# Editing an antibody Fv against Cx9C motif-containing protein 4

The target was mitochondrial Cx9C motif-containing protein 4 from *Clavispora lusitaniae*.

Target sequence: MSKPESCDENACKPFACAIQDCLIENGYNESKCTKAIDNLYKCCKQFYEENGPDAASVCCPKFNLLQLKLKQRSLGKIDAELIQSRK

Starting heavy (HC) and light (LC) chains, each numbered sequentially: VH: EVQLVQSGAEVKKPGASVKVSCKASGYTSSFYSNHWVRQAPGQGLEWIGGIFILSGRAYYRRKFQGRVTMTADTSTSTVYMELSSLRSEDTAVYYCARLRDFFDGGAGYFAYWGQGTLVTVSS VL: DVQVTQSPSSLSASVGDRVTITCRSSQSIYQSDGKNLFSWYLHKPGKAPQLLIYDASNRASGVPDRFSGSGSGTDFTLTISSLQPEDFATYYCLQLNGRTFTFGQGTKVEIK

This is the structural model for those sequences.
Amino acid sequence: MSKPESCDENACKPFACAIQDCLIENGYNESKCTKAIDNLYKCCKQFYEENGPDAASVCCPKFNLLQLKLKQRSLGKIDAELIQSRK
Amino acid sequence: EVQLVQSGAEVKKPGASVKVSCKASGYTSSFYSNHWVRQAPGQGLEWIGGIFILSGRAYYRRKFQGRVTMTADTSTSTVYMELSSLRSEDTAVYYCARLRDFFDGGAGYFAYWGQGTLVTVSS
Amino acid sequence: DVQVTQSPSSLSASVGDRVTITCRSSQSIYQSDGKNLFSWYLHKPGKAPQLLIYDASNRASGVPDRFSGSGSGTDFTLTISSLQPEDFATYYCLQLNGRTFTFGQGTKVEIK
């Protein structure tokens, strides 16, 4: 597998930083950071739609985990066939 | 798999400063915080503080506030801890530690540890 | 400030013994998501600490099932059901309260 893209080079960095700020402010209580977490997952959905399922970023969960998280949070689904056809 | 590799042992005089580095090797998440923990001879583990690599935000145990500075270089996946105004009681092994990746679940525990860096403060 | 009191500070035991170590925190950290921000570590001289238990009761990957954790609120217990030769180490608990991490003072487990 290719080396993951640096988080500094990912458009999702502001959303990742927002989660970190929320965690610091709320004593690592993830349940108080739901909106920030959803915003990151939406950004990561777009990242994989644009770059394919084999892409990677330290700002985002791995493709299969993101797909599960999106389903669990009702944030849509990554279309793996559409992603591959763009390549 | 994350591995944390720390800089080598240091010998310092009282009043000096020391800067210890911790580089993550392999694929790593920058999402949760990196931390520093020390163990003085004959003593237990003591948490010093932590830093979020992405934002650069650091926070410290009150005891160390004013003497410790933590910084990060995301391009090299490296964090640093600088401790100033060293005293003999600062002689310890300094460990870097990292929380588990946010996406794997669970805050509040140190899943990954560096090998430790001995800092000796003596006249 | 949170205080975490670990007991005993040391103990001697034989291979096969059941070992129990306790930690008590001055403040409860039970969060609304049900997590206990409490973990256990093994530390041997010359080696980095090793995570054993997270969220009070979950074993970390690769940790033998003879290690178990329990407790909530302020009282937490690590149990080694049948002590093995490789289990001689110092054990530490850790609590996260707010953004502050606090270790217990450690329990040294020695072979009899």

All structures and effects on binding were computed rather than measured.

## Round 1: HC p.Leu99Glu + LC p.Gln31Arg + LC p.Arg99Ile

HC Leu99 rested against target Tyr28, LC Gln31 grazed target Asn29, and LC Arg99 lay on target Ile24. The edits were predicted to strengthen binding and formed the new baseline.

HC Glu99 hydrogen-bonded to target Tyr28, LC Arg31 bonded to that tyrosine's backbone, and LC Ile99 covered both it and target Ile24. Surrounding the tyrosine with polar and nonpolar partners probably helped, although no edit was isolated.

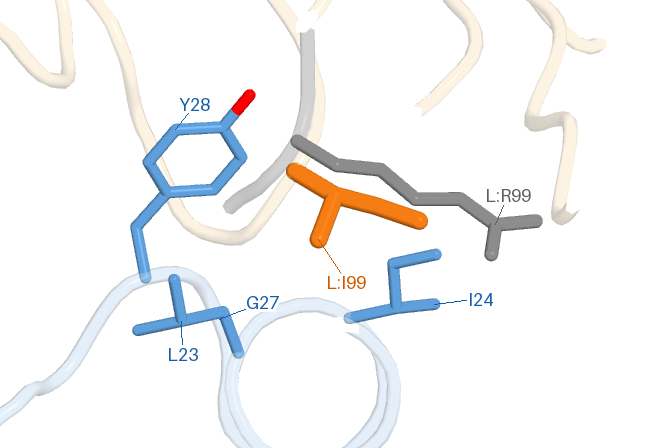
LC p.Arg99Ile beside target Ile24 and Tyr28, with the old side chain gray, the new orange and the target blue. These views use one predicted model apiece and draw its polar contacts as dashes; the text goes by what most predictions agree on, which may be fewer bonds.

## Round 2: HC p.Ser33Val + p.His35Asp + p.Leu54Glu

HC Ser33 hydrogen-bonded to target Tyr28, which HC His35 brushed, while HC Leu54 covered target Cys7, Lys13, Ala16 and Cys17. Predicted binding weakened greatly, and the baseline stood.

No reliable pose emerged, so contacts could not explain the loss. Burying carboxylates, particularly against the leucine's largely nonpolar patch, may have been costly.

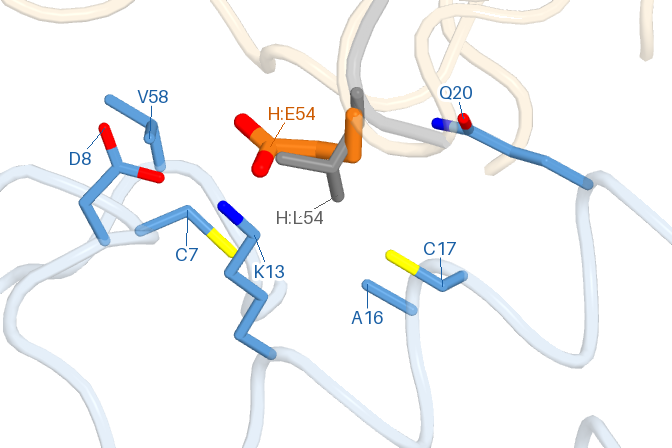
HC p.Leu54Glu with target Cys7, Lys13, Ala16 and Cys17.

## Round 3: HC p.Thr28Ser + p.Ser33Ala

HC Thr28 skimmed target Val58, and HC Ser33 hydrogen-bonded to target Tyr28. This pair strengthened predicted binding and was carried forward.

HC Ala33 scarcely met the tyrosine, while HC Ser29 settled against target Val58. The lost hydrogen bond appeared dispensable, perhaps because HC Glu99 already supplied one.

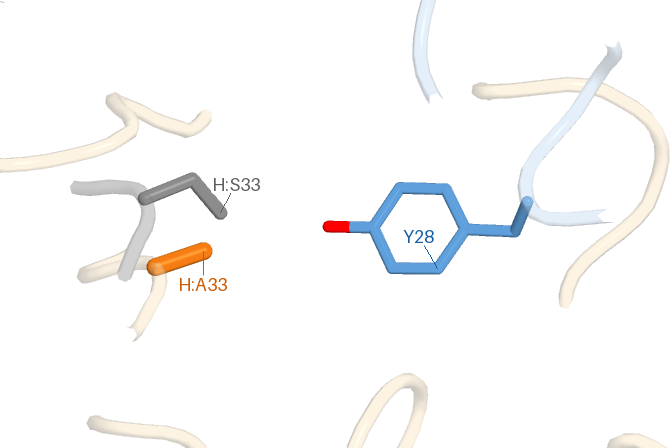
HC p.Ser33Ala beside target Tyr28.

## Round 4: HC p.Ser28Thr + HC p.Asp104Arg + LC p.Thr100Pro

HC Ser28 and Asp104 grazed target Val58 and Leu65, respectively; LC Thr100 had no lasting contact. Predicted binding was essentially unchanged, and the baseline remained.

HC Arg104 leaned on target Leu65, but contacts lost with target Cys7, Leu40 and Val58 may have offset the gains.

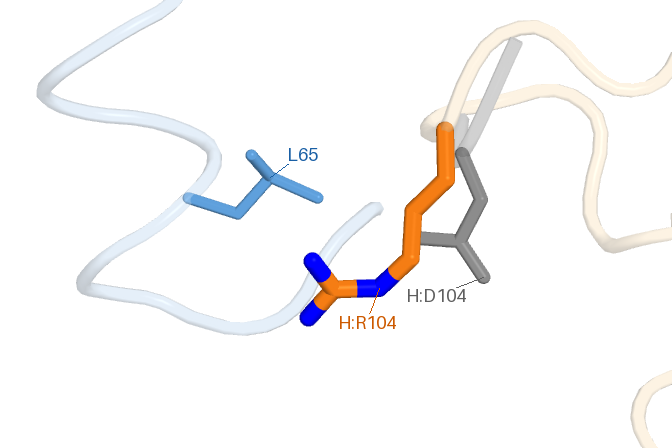
HC p.Asp104Arg beside target Leu65.

## Round 5: HC p.Ser28Thr + p.Asn34Thr + p.Ala107Leu

HC Ala107 lay against target Tyr28, HC Ser28 brushed target Val58, and HC Asn34 made no consistent contact. Binding was predicted to strengthen slightly, and all three edits entered the baseline.

HC Leu107 stayed on the tyrosine, and neither threonine added contacts. The larger leucine may have fitted more snugly, but the contacts did not establish this.

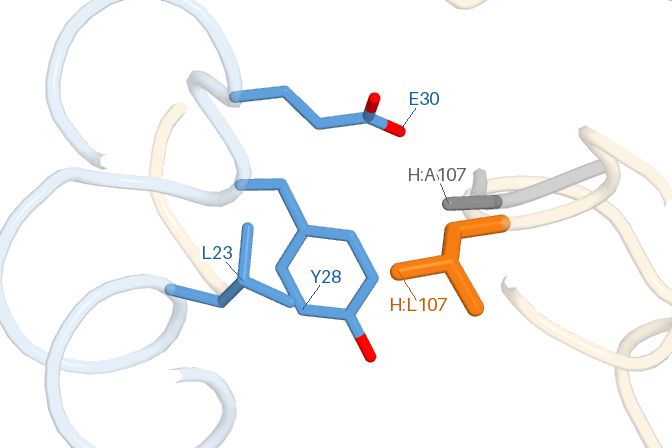
HC p.Ala107Leu with target Leu23, Tyr28 and Glu30.

## Round 6: LC p.Ile29Leu + p.Phe38Leu + p.Gly98Asn

Only LC Gly98 approached the target, skimming its Gly27 and Tyr28. The edits left predicted binding about level and were not kept.

LC Asn98 remained marginal and neither leucine engaged the target, suggesting that these positions contributed little directly.

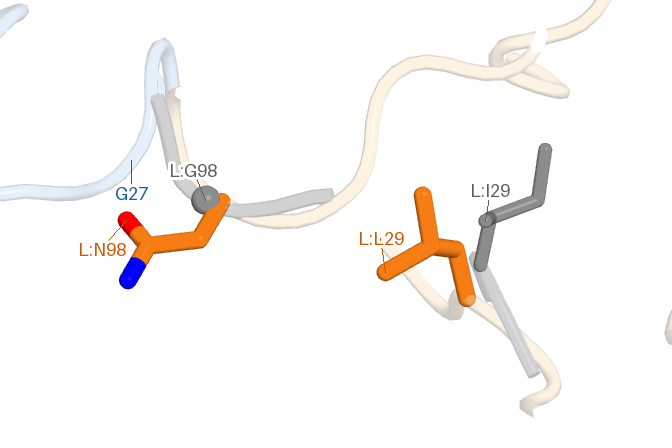
LC p.Gly98Asn + p.Ile29Leu with target Gly27.

## Round 7: LC p.Ser32His + p.Leu96Tyr + p.Ile99Trp

LC Ser32 hydrogen-bonded to target Ser31, while LC Leu96 and Ile99 met target Tyr28 and Ile24, respectively. The combination was predicted to weaken binding and was discarded.

LC Tyr96 added target Gly27, but LC His32 lost the hydrogen bond and LC Trp99 only grazed target Glu25. LC Phe101 also left target Tyr28, suggesting that the added rings crowded this region.

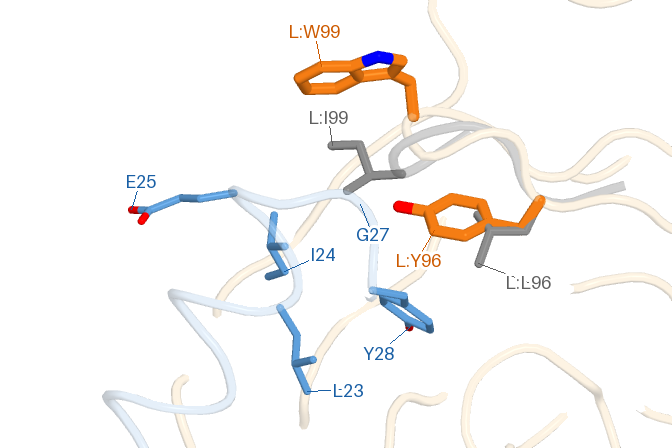
LC p.Ile99Trp + p.Leu96Tyr with target Ile24, Glu25, Gly27 and Tyr28.

## Round 8: LC p.Asn97Tyr + p.Gly98Asn

LC Asn97 lacked a stable target partner, and LC Gly98 brushed target Gly27 and Tyr28. Predicted binding hardly moved, so the baseline stayed.

Neither replacement gained contacts, again suggesting a peripheral stretch of loop.

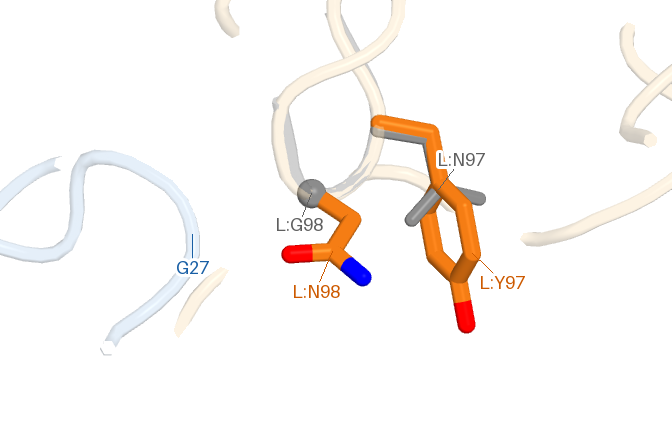
LC p.Gly98Asn + p.Asn97Tyr with target Gly27.

## Round 9: HC p.His35Ile + LC p.Arg31His + LC p.Lys35Arg

HC His35 grazed target Tyr28, LC Arg31 hydrogen-bonded to the backbone of target Gly27 and Tyr28, and LC Lys35 formed a salt bridge with target Glu30. Predicted binding probably weakened, and the edits were dropped.

HC Ile35 lost contact, LC His31 kept only the tyrosine's backbone bond, and LC Arg35 lost the bridge despite retaining its charge. The thinner polar network may have contributed.

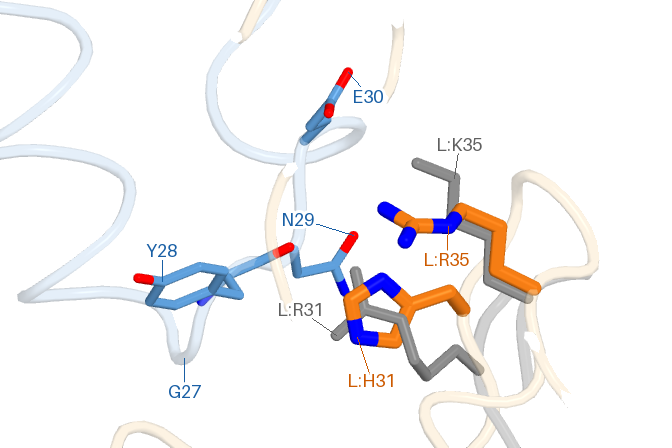
LC p.Arg31His + p.Lys35Arg with target Gly27, Tyr28, Asn29 and Glu30.

## Round 10: HC p.Phe31Met + HC p.Leu54Trp + LC p.Arg31Gln

HC Phe31 covered target Ala16, Ile19, Gln20 and Leu40, HC Leu54 occupied the patch around target Cys17, and LC Arg31 held the target backbone. No appreciable change in binding was predicted, and the baseline held.

HC Trp54 spread further and added hydrogen bonds to target Lys13 and Gln20. However, HC Met31 kept only target Ala16 and Ile19, and LC Gln31 released target Gly27. Gains and losses plausibly cancelled.

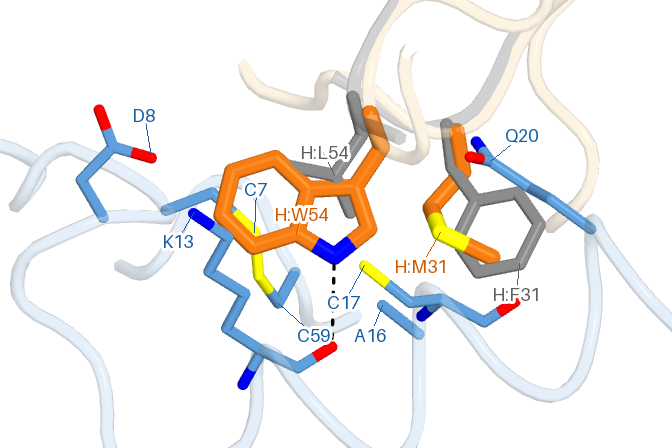
HC p.Leu54Trp + p.Phe31Met with target Lys13, Ala16, Cys17 and Gln20.

## Round 11: HC p.Leu54Phe + LC p.Lys35Tyr + LC p.Ile99Arg

HC Leu54 sat around target Cys17, LC Lys35 paired with target Glu30, and LC Ile99 touched target Ile24. A slight weakening of binding was predicted, leaving the baseline in place.

HC Phe54 shifted toward target Val58 and Cys59, LC Arg99 retained target Ile24, and LC Tyr35 disengaged. The missing salt bridge was one possible cause, although its loss had been tolerated in rounds 6 and 10.

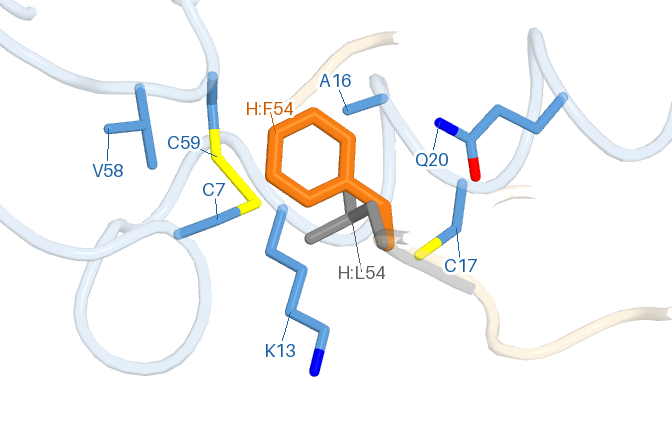
HC p.Leu54Phe with target Cys7, Ala16, Val58 and Cys59.

## Round 12: HC p.Ser30Trp + LC p.Phe101Tyr

HC Ser30 shared a backbone hydrogen bond with target Val58, and LC Phe101 rested on target Tyr28. The pair weakened predicted binding and was set aside.

HC Trp30 added no contacts, LC Tyr101 scarcely reached target Tyr28, and HC Glu99 lost its hydrogen bond there. Disturbing that tyrosine's surroundings was a plausible cause.

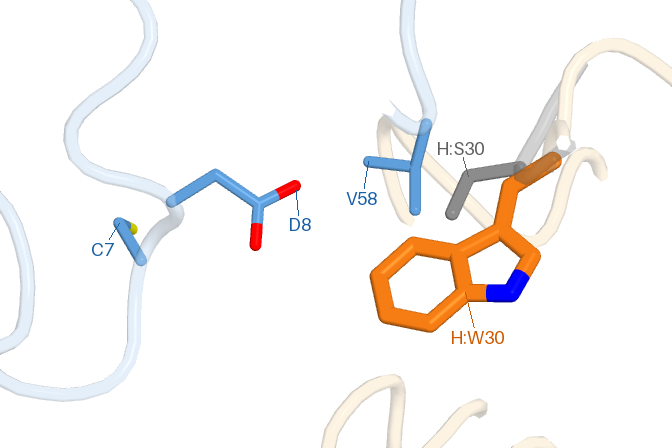
HC p.Ser30Trp with target Cys7, Asp8 and Val58.

## Round 13: HC p.Glu99Leu + HC p.Leu107Ala + LC p.Thr100Pro

HC Glu99 and Leu107 both met target Tyr28, the glutamate also hydrogen-bonding; LC Thr100 made no lasting contact. Binding was predicted to weaken sharply, and the baseline was retained.

HC Leu99 still touched the tyrosine but could not supply the bond, and HC Ala107 lost it altogether. Because the proline had appeared in the neutral round 4, the two reversions were the likelier cause.

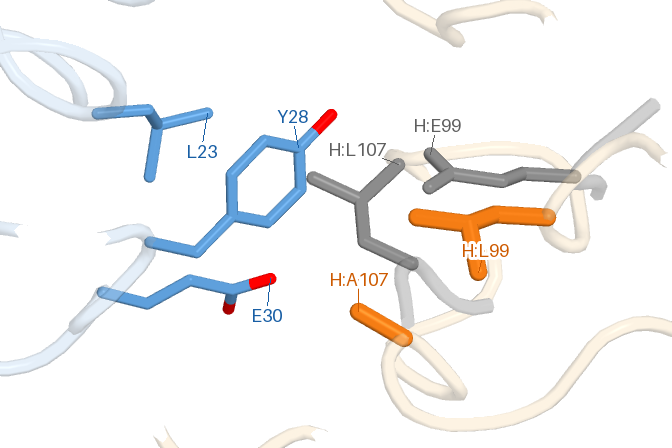
HC p.Glu99Leu + p.Leu107Ala with target Leu23, Tyr28 and Glu30.

## Round 14: HC p.Phe102Asn + HC p.Phe103Val + LC p.Leu96Met

HC Phe102 contacted target Ile19, Glu30 and Ile37; HC Phe103 covered target Leu40, Tyr41 and Cys59 through Pro61; LC Leu96 met target Tyr28. Predicted binding became far weaker, and the edits were rejected.

LC Met96 kept its partner, but HC Asn102 and Val103 moved to target Leu65 and Leu68, respectively. Removing both rings probably deprived the loop of its hydrophobic anchor.

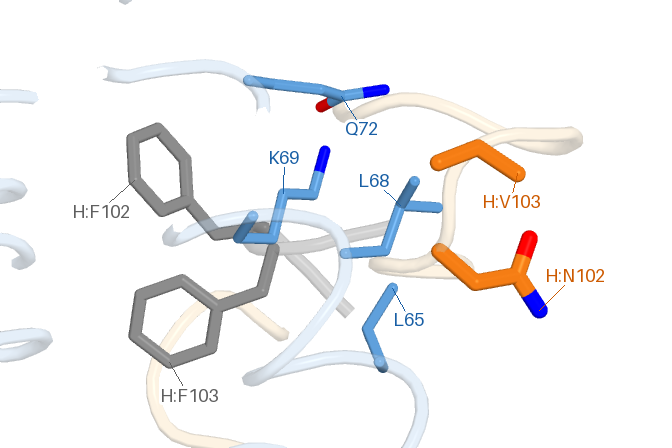
HC p.Phe103Val + p.Phe102Asn with target Leu65 and Leu68, the old binder superposed on the new pose.

## Round 15: HC p.Tyr32Thr + p.Ser55Val + p.Phe103Leu

HC Tyr32 grazed target Gln20, HC Ser55 hydrogen-bonded to it, and HC Phe103 filled the site around target Tyr41. Predicted binding stayed comparable, and the baseline was kept.

HC Thr32 remained marginal, HC Val55 preserved the bond from its backbone, and HC Leu103 met target Tyr41, Pro61 and Leu65. Leucine apparently sufficed with HC Phe102 intact.

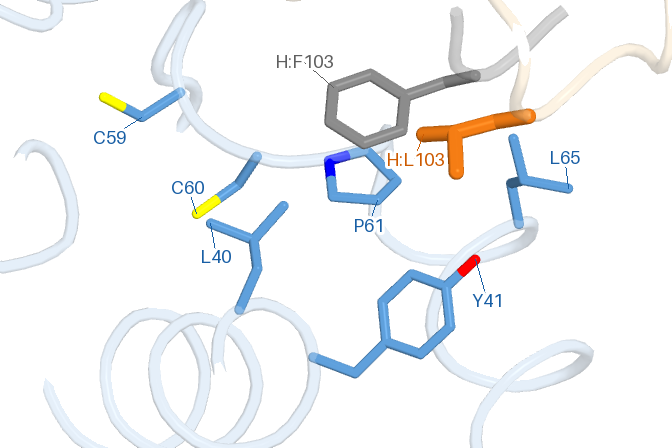
HC p.Phe103Leu with target Leu40, Tyr41, Pro61 and Leu65.

## Round 16: HC p.Phe52Ser + p.Leu54Val + p.Tyr59Trp

HC Phe52 spanned target Gln20, Leu23, Ile24 and Tyr28, HC Leu54 covered the patch including target Cys7, and HC Tyr59 hydrogen-bonded to target Tyr28. These edits were predicted to weaken binding and were not adopted.

HC Ser52 retained only target Gln20, HC Val54 lost target Cys7, and HC Trp59 lost the hydrogen bond. HC Ser55 also stopped bonding to target Gln20. Poorer coverage of this helix probably contributed.

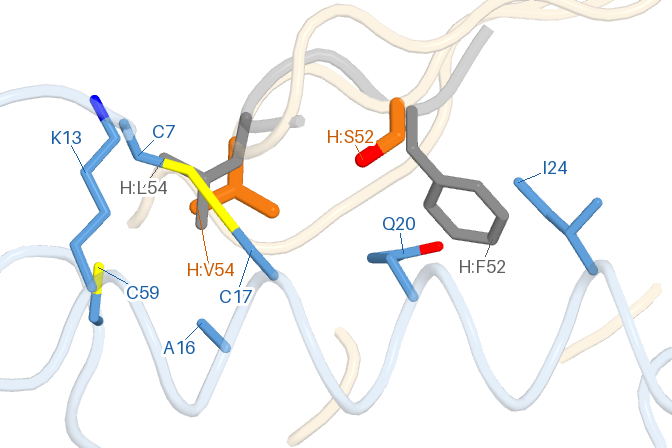
HC p.Leu54Val + p.Phe52Ser with target Cys7, Ala16, Gln20 and Ile24.

## The final design and the target's preferences

The round 5 design was best overall, carrying HC p.Ser33Ala + p.Asn34Thr + p.Leu99Glu + p.Ala107Leu and LC p.Gln31Arg + p.Arg99Ile. Its predicted binding was far stronger than the starting design's, with moderate confidence in the modelled interface.

Final sequence: VH: EVQLVQSGAEVKKPGASVKVSCKASGYTSSFYATHWVRQAPGQGLEWIGGIFILSGRAYYRRKFQGRVTMTADTSTSTVYMELSSLRSEDTAVYYCARERDFFDGGLGYFAYWGQGTLVTVSS VL: DVQVTQSPSSLSASVGDRVTITCRSSQSIYRSDGKNLFSWYLHKPGKAPQLLIYDASNRASGVPDRFSGSGSGTDFTLTISSLQPEDFATYYCLQLNGITFTFGQGTKVEIK

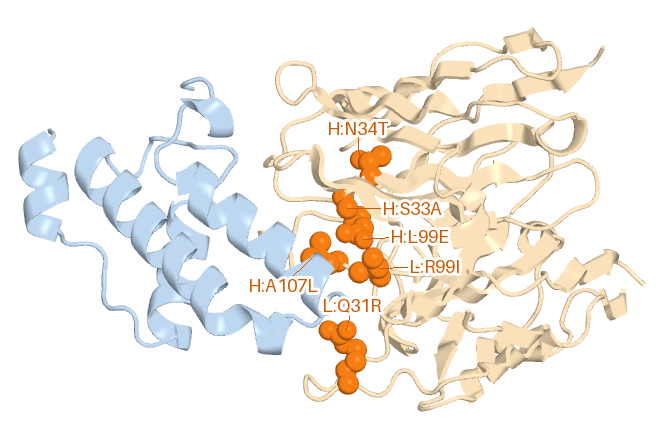
The final complex, with the target pale blue, the binder pale orange and side chains differing from the start as orange spheres.

The predictions favored enclosing target Tyr28 with hydrogen-bonding partners (HC Glu99, HC Tyr59 and, at its backbone, LC Arg31) and nonpolar side chains (HC Phe52, HC Leu107, LC Leu96 and LC Phe101), while keeping HC position 33 small. They also favored hydrophobic residues at HC positions 31 and 54 around target Ala16, and at HC positions 102 and 103 around target Ile37 and Tyr41. Size was somewhat flexible at HC positions 31, 54 and 103.

Although edits were always tested together, the predictions argued against extra bulk at LC positions 96, 99 and 101, acids at HC positions 35 and 54, shrinking HC Phe52, removing both HC Phe102 and Phe103, and surrendering the HC Glu99 hydrogen bond.